A phenylalanine sits amid a run of polar residues in a loop of the target, the adaptor protein ClpS core domain-containing protein from Chamaesiphon. The starting binder, an antibody Fv, meets this loop and the nearby helices. Nothing here is measured in a lab: all structures and outcomes are computed.

Target: MSVETIEQRSTSRKLAPNYRVLLHNDDFNSMEHVVQVLMTNIPHMSETKAISVMMEAHQNEMALVIVCNQEHAEHYCDVLKSHGLTSTIEPAE

Starting design: VH: QVQLVQSGAEVKKPGSSVKVSCKASGGTDTSKGFSWVRQAPGQGLEWMGWIRLSDGFTNYAQKFQGRVIITADESSNTAYMELNSLKSEDTAVYYCAKRRRRRRSRRRKQNVKPLEIWGQGTMVTVSS VL: DIVLTQTPLSLPVSLGDQASISCRSSQSLVTLMGESALHWYLQKPGQSPKLLIYKASNRASGVPDRFSGSGSGTDFTLKISRVEAEDLGVYFCSQNLNGQTYTFGAGTKLELK

Co-folded model of the target and the binder:
């Protein structure tokens, strides 16, 4: 392995890391509200995908919504929270 | 059982503000949301808004947007409703209400529960 | 906003009569799980509202079986098979389809003829 090979991998890693936007289960929002908020505010969120994300959060307490850069992840998380949903972000591994 | 106890009746002048409190006590209650509903004399029920105690999220009915402020103190399990710029039309009984404690069930979890637990009501009279 | 329209606004009865109260919603109240987000309350004079029926047809704890709810979608009915004096008061329907927010019908006053 050459030094150039190591540097190339490091450069690629700088371009790879993103953030995961997570939806958490809650006691207050109806399933319809969750689905509507996801479809309206998350890019490329079909009805089928939104139902799947909502059901996963409902059943498993947490679901992945989208992977994007930190700025967008913070925005989506804030938008979800502004509609009464529970959301967090974390670095993607 | 969970009980909701509200602050006492108030007489206010037009243009002033009122702040009503609602304390939840008794029983185990994992539902941390409070709704406020008012009823003018001889009239129906109007939902005003709600607050989630855990994070302070609020949502208000459009009619009251800009005049109502709902706050809470999670440590005392108490919610507050403040209504500003009072008019004679704001004379009403103000209720706080909560959803019943969430039942743990693997079969279904539905978040369209009714307002089941109601405070005794607080009469607010707005007159000159 | 989802509007609930109750009919009649006043329902005079004799004790022992059957009573029927209608609630119509401006849009469907059916959830993704097939349940209706429609509830019924009784308010007696000087009292807070008391829940009677939740999710269209389920009786709340302690509610006599002479009360029944039916309907789906946009049209709902509360029935009292044999009216008793303790049943007099104002009946409200209410909805919370989005889970967070509520609206109420205008009420139906059940009163003696």
């Amino acid at each position: 392995m050459s030094v150039e090979t190591i540097e190339q991998r490091s450069t690629s890693r700088k371009l790879a890391p993103n953030y995961r936007v997570l939806l958490h289960n809650d006691d207050f929002n109806s399933m319809e509200h969750v689905v509507q908020v996801l479809m309206t505010n998350i890019p490329h969120m079909s009805e089928t995908k939104a139902i799947s994300v909502m059901m996963e959060a409902h059943q498993n307490e947490m679901a992945l919504v989208i992977v994007c850069n930190q700025e967008h992840a913070e925005h989506y998380c804030d938008v979800l929270k502004s509609h009464g949903l529970t959301s967090t972000i974390e670095p993607a591994e | 059982q969970v009980q909701l106890v509200q602050s006492g009746a108030e007489v206010k002048k037009p243009g002033s503000s009122v702040k009503v409190s609602c304390k939840a006590s008794g029983g185990t209650d994992t539902s941390k949301g409070f709704s406020w509903v008012r009823q003018a004399p001889g009239q129906g029920l109007e939902w005003m808004g709600w607050i989630r105690l855990s994070d302070g999220f609020t949502n208000y009915a459009q009619k009251f947007q800009g005049r109502v402020i709902i706050t809470a103190d999670e440590s005392s399990n108490t919610a507050y409703m403040e209504l500003n710029s009072l008019k004679s039309e704001d004379t009403a009984v103000y209720y706080c209400a909560k959803r019943r404690r969430r039942r743990r069930s693997r079969r279904r979890k539905q978040n369209v529960k009714p307002l089941e637990i109601w405070g005794q009501g607080t009469m607010v009279t707005v007159s000159s | 906003d989802i509007v609930l329209t109750q009919t009649p606004l006043s329902l005079p009865v004799s004790l022992g009569d059957q009573a029927s109260i209608s609630c119509r919603s401006s849009q469907s109240l059916v959830t993704l799980m097939g349940e209706s987000a429609l509830h019924w309350y009784l308010q007696k004079p000087g009292q807070s509202p008391k829940l009677l029926i939740y999710k269209a047809s389920n009786r709340a704890s302690g509610v006599p079986d002479r009360f029944s709810g039916s309907g789906s979608g946009t049209d709902f009915t509360l029935k009292i098979s044999r009216v008793e004096a303790e049943d007099l008061g104002v009946y409200f329907c209410s909805q919370n389809l989005n889970g967070q927010t509520y609206t109420f019908g205008a009420g139906t006053k059940l009163e003696l003829k």

Numbering is sequential along each chain, rather than by an antibody scheme. Binder residues carry VH or VL, and all others, such as that phenylalanine, F28, belong to the target. Each candidate is built on and compared with the current lead, initially the starting design.

## Candidate 1

Do VH R108I and VL L97Y leave binding unchanged? No, predicted binding rises sharply, and both mutations are carried forward.

In CDR-H3, VH R108 has no lasting contact, whereas isoleucine rests against M31, M55, H58 and Q59, a methionine-rich patch that plausibly suits a nonpolar side chain. In CDR-L3, VL Y97 keeps the backbone hydrogen bond to S30 and adds packing against E32. Either mutation could drive the gain.

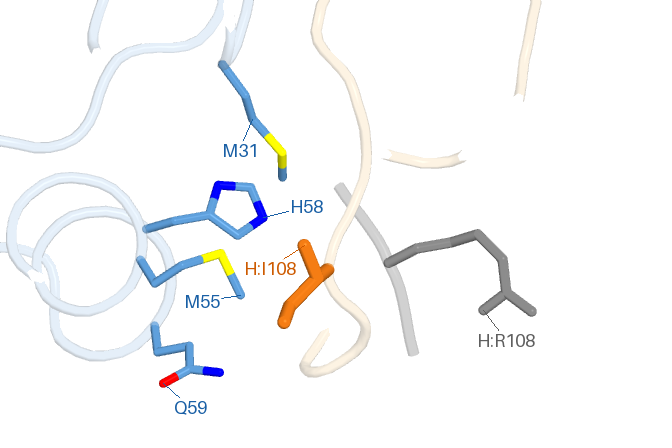
VH R108I is shown beside M31, M55, H58 and Q59, with the old side chain gray, the new one orange and target residues blue. Throughout, dashed lines are the polar contacts of just the one model drawn; the discussion ignores those that don't recur across predictions.

## Candidate 2

With VL L32I and VL Y97F, is binding tightened or loosened? Greatly loosened, by the look of the prediction.

In CDR-L1, VL I32 touches M31 and E32 just as leucine does. VL F97 still meets E32 but loses the hydrogen bond to S30. That bond comes from the binder's backbone, so its loss suggests a local shift, which either mutation might cause.

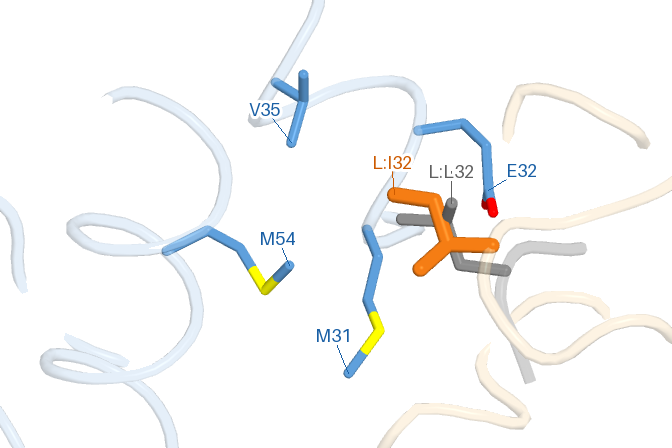
VL L32I is shown with M31, E32, V35 and M54.

## Candidate 3

Do VH F57Y and VH R99E leave affinity intact? No, predicted affinity drops.

In CDR-H2, VH Y57 gains a hydrogen bond to the H83 backbone but leaves S82. In CDR-H3, VH R99 bonds to the D27 backbone and leans on F28, while glutamate holds neither, and the pose shifts. A negative charge may be unwelcome near the acidic D26 and D27, though it is not tested alone.

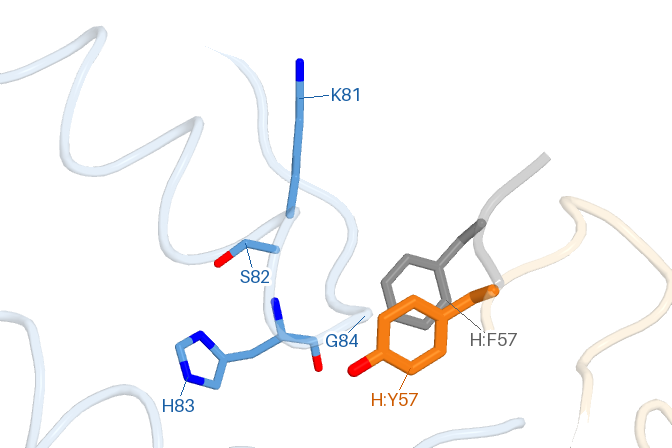
VH F57Y is shown with K81, S82, H83 and G84.

## Candidate 4

Is binding unchanged by VH R107I and VL L32Y? No, modelled binding goes down.

Neither residue at VH 107, in CDR-H3, steadily touches the target. VL Y32 keeps leucine's contacts and extends to V35 and I51. The contacts do not explain the decline, a reminder that touching more of the target need not help.

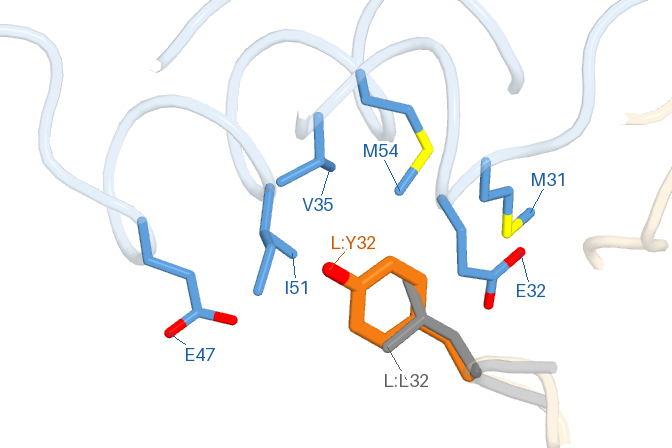
VL L32Y is shown with M31, E32, V35, I51 and M54.

## Candidate 5

Do VH S31W and VH W50D tighten or loosen binding? They are predicted to loosen it.

VH S31 in CDR-H1 only grazes F28, and tryptophan there finds no stable partner. VH W50 in CDR-H2 lies against F28, a contact that aspartate gives up. Replacing an aromatic neighbour of that ring with a small charged group is a likely cost.

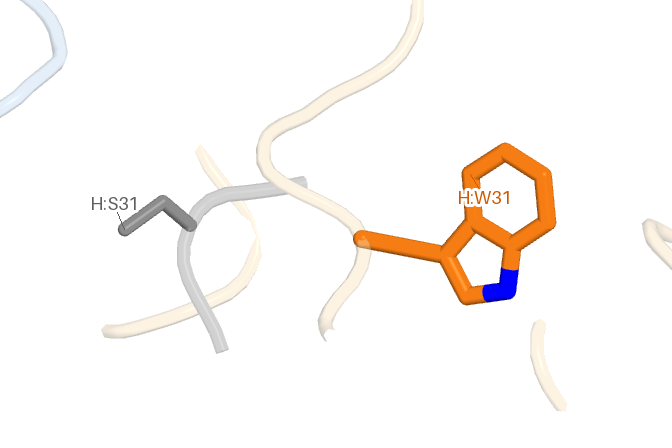
VH S31W is shown with the old binder laid onto the new pose and no target residue near enough to draw.

## Candidate 6

Does VH R52V leave affinity intact? No, computed affinity falls steeply.

VH R52 in CDR-H2 both lies against F28 and hydrogen-bonds to the G84 backbone. With valine, the binder cannot be placed reliably, so its contacts are unknown. A short, nonpolar side chain presumably lacks both the reach and the donor groups for arginine's job.

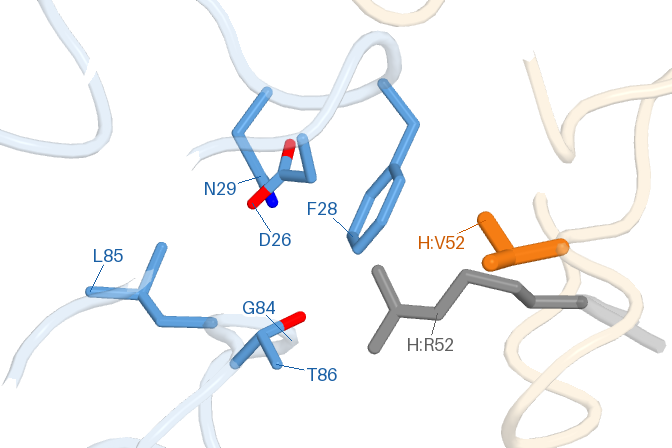
VH R52V is shown with D26, F28, N29 and G84.

## Candidate 7

Do VL L32M and VL Q100I leave binding unchanged? No, predicted binding is far weaker.

VL M32 retains leucine's contacts and adds V35. In CDR-L3, VL Q100 hydrogen-bonds to N29, H33 and the H83 backbone, and pairs its own backbone with that of F28. Isoleucine, which has no side-chain amide, merely rests against F28. Losing this polar network is the likelier cause.

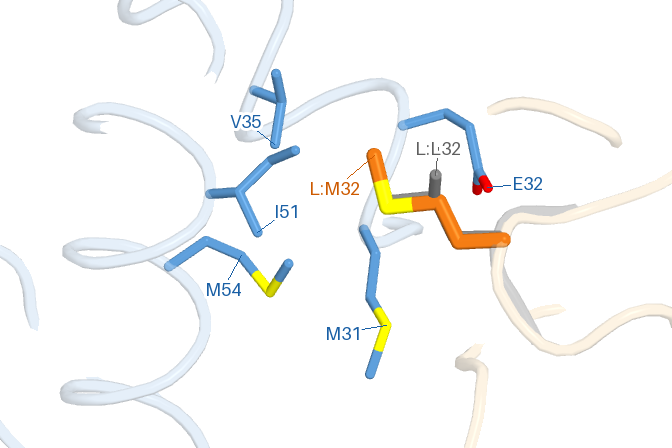
VL L32M is shown with M31, E32, V35, I51 and M54.

## Candidate 8

With VH S31I and VL G99K, is binding tightened or loosened? Loosened, according to the prediction.

VH I31 loses serine's faint touch on F28. In CDR-L3, VL G99 only brushes F28 and S30, whereas lysine meets H33 and bonds to S30 through its backbone. Salt bridges form elsewhere, but VH R99 comes off F28 and VH I108 off H58, losses that may outweigh the gains.

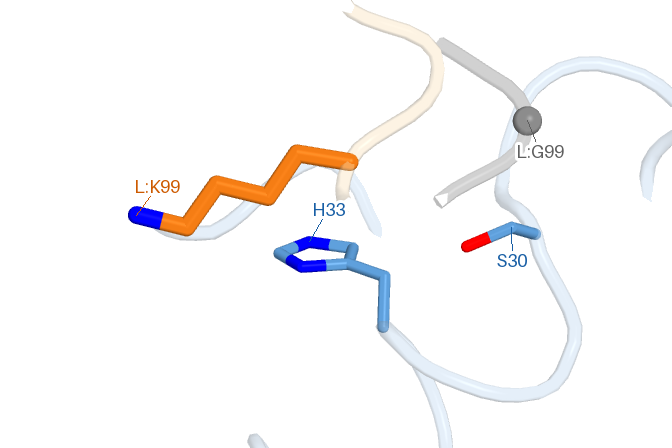
VL G99K is shown with S30 and H33, the old binder laid onto the new pose.

## Candidate 9

Does VH I108M leave affinity intact? Yes, predicted affinity is about the same, and the current lead keeps isoleucine.

Both side chains lie against M31, M55, H58 and Q59. This patch seems to accept either a branched or a flexible nonpolar residue of similar size.

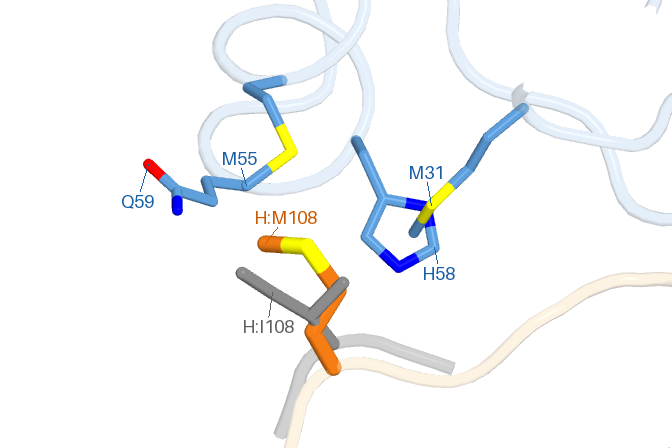
VH I108M is shown with M31, M55, H58 and Q59.

## Candidate 10

Is binding unchanged by VH K113R and VL L32M? No, modelled binding goes up, and both mutations join the current lead.

In CDR-H3, VH K113 has no steady partner, and arginine only skims D27. VL M32 keeps M31 and E32 while reaching V35 and M54. Flexible methionine may fit this largely nonpolar helical surface better than tyrosine or isoleucine, although no candidate isolates it. If so, VL Q100I masks its benefit in candidate 7.

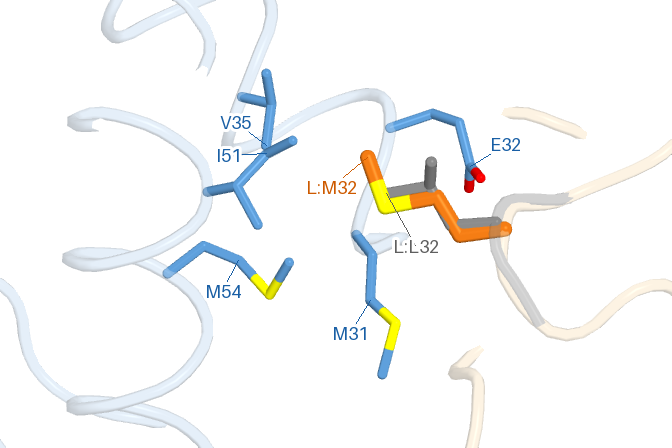
VL L32M is shown among M31, E32, V35, I51 and M54.

## Candidate 11

Do VH R52M and VL T31H tighten or loosen binding? They are predicted to loosen it severely.

In the current lead, VL T31 in CDR-L1 touches E32, and VH R52 spans F28 and G84. The candidate yields no trustworthy pose. Methionine is long but cannot donate arginine's hydrogen bond, which may matter, though the histidine could also contribute.

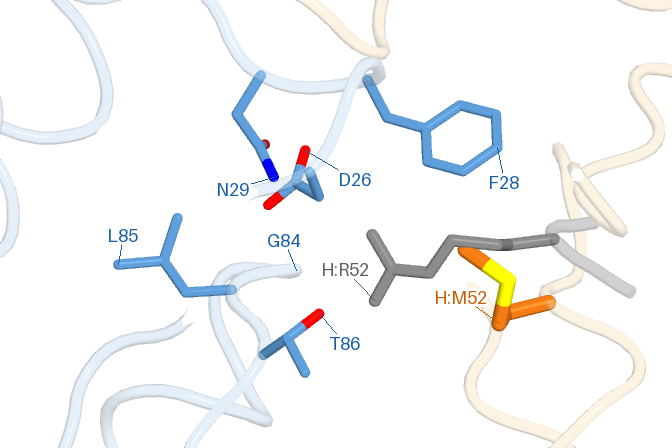
VH R52M is shown with D26, F28, N29 and G84.

## Candidate 12

Do VH W50F and VH N111Y leave affinity intact? No, computed affinity drops a long way.

VH F50 preserves contact with F28 using a smaller ring. In CDR-H3, VH N111 hydrogen-bonds to the backbones of D26 and N29, whereas tyrosine spreads over D27, N29, S30 and M31 without those bonds. Nearby, VH I108 loses M55 and Q59, suggesting that the added bulk displaces the loop.

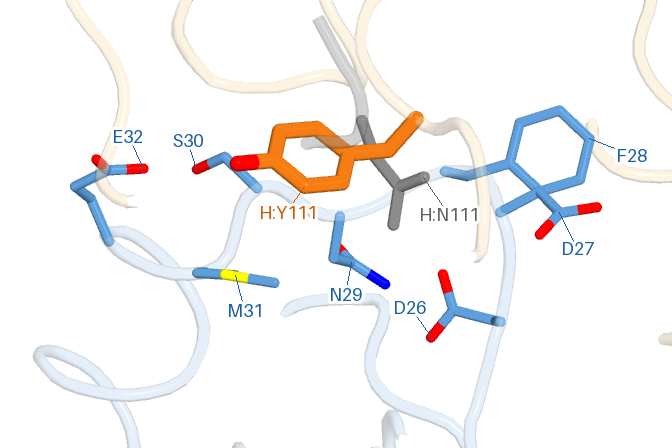
VH N111Y is shown with the target stretch from D26 to E32.

## Candidate 13

Do VL T31K and VL Q100N leave binding unchanged? No, predicted binding falls sharply.

The mutations replace the threonine against E32 and the glutamine bonded to F28, N29, H33 and H83. The resulting pose is too uncertain to read. Asparagine keeps the amide but is one carbon shorter, perhaps too short for that network, though the lysine may share the blame.

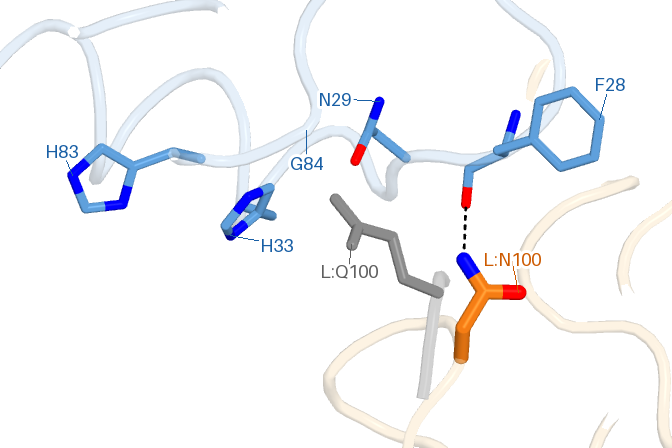
VL Q100N is shown with F28, N29, H33, H83 and G84.

## Candidate 14

With VH S31R and VH R52Y, is binding tightened or loosened? Much loosened, going by the prediction.

Both original residues touch F28 in the current lead, and no dependable placement emerges without them. The mutations cannot be separated, but tyrosine, like valine and methionine, appears unable to replace arginine's combination of packing and bonding to G84.

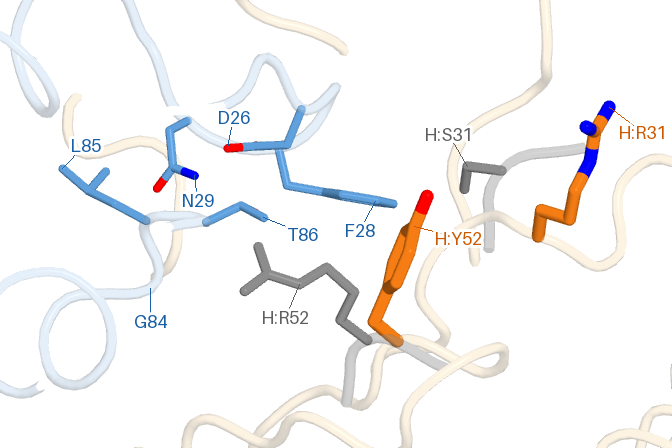
VH R52Y and VH S31R are shown with D26, F28, N29 and G84, the candidate laid onto the earlier design's pose.

## Candidate 15

Does VH Q110Y leave affinity intact? No, predicted affinity actually increases, and the mutation is kept.

In CDR-H3, VH Q110 contacts S30, M31 and E32. Tyrosine gives up E32 but settles among N25, D26, N29, S30, M31, V34, M54, A57 and H58. Its side chain hydrogen-bonds to the H24 backbone, while its own backbone bonds to N25, D26 and H58. VH I108 meanwhile leaves M55, H58 and Q59 for the loop around N25. The ring seems to fill a pocket between loop and helices, with a partner for its hydroxyl at the far end.

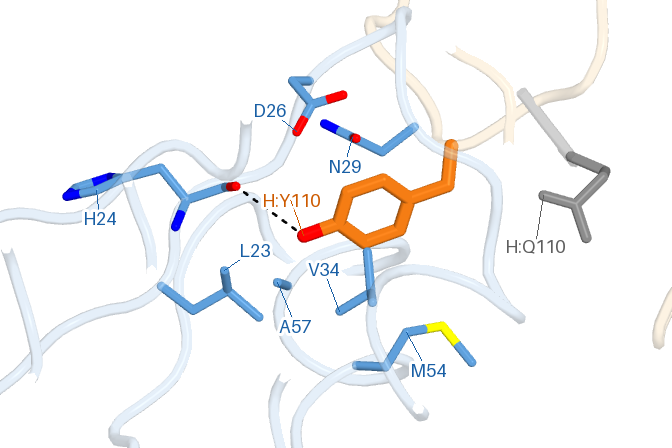
VH Q110Y is shown with H24, D26, N29, V34, M54 and A57, the old binder laid onto the new pose.

## What the target wants

Candidate 15 is the best design overall, predicted to bind far better than the start. It carries VH R108I, VH Q110Y, VH K113R, VL L32M and VL L97Y.

Final design: VH: QVQLVQSGAEVKKPGSSVKVSCKASGGTDTSKGFSWVRQAPGQGLEWMGWIRLSDGFTNYAQKFQGRVIITADESSNTAYMELNSLKSEDTAVYYCAKRRRRRRSRRIKYNVRPLEIWGQGTMVTVSS VL: DIVLTQTPLSLPVSLGDQASISCRSSQSLVTMMGESALHWYLQKPGQSPKLLIYKASNRASGVPDRFSGSGSGTDFTLKISRVEAEDLGVYFCSQNYNGQTYTFGAGTKLELK

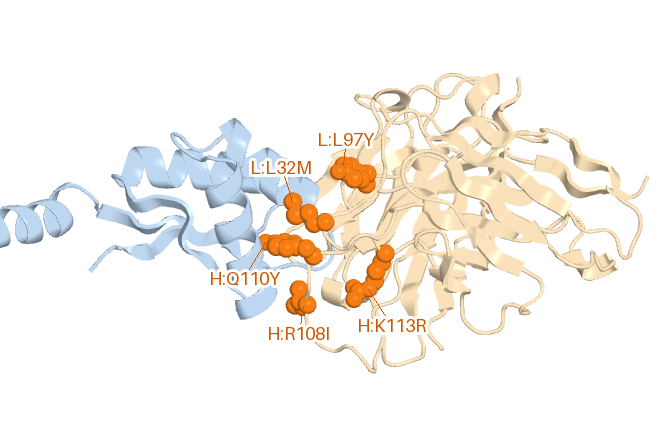
The final complex is shown with the target pale blue, the binder pale orange and the side chains that differ from the start as orange spheres.

The predictions favor surrounding F28 with an aromatic residue at VH 50 and arginines at VH 52 and VH 99 that also bond to the target's backbone. They favor tyrosine at VH 110, reaching toward V34, M54 and A57, and hydrogen-bonding amides along the loop, from glutamine at VL 100 and asparagine at VH 111. Methionine at VL 32, a medium-sized nonpolar residue at VH 108 and tyrosine at VL 97 complete the preferred packing. The evidence is cleanest for VH R52 and VH Y110, since most other preferences rest on paired mutations.

The predictions disfavor replacing VH R52, putting acidic residues beside F28, shortening VL Q100, and trading hydrogen bonds for bulk alone.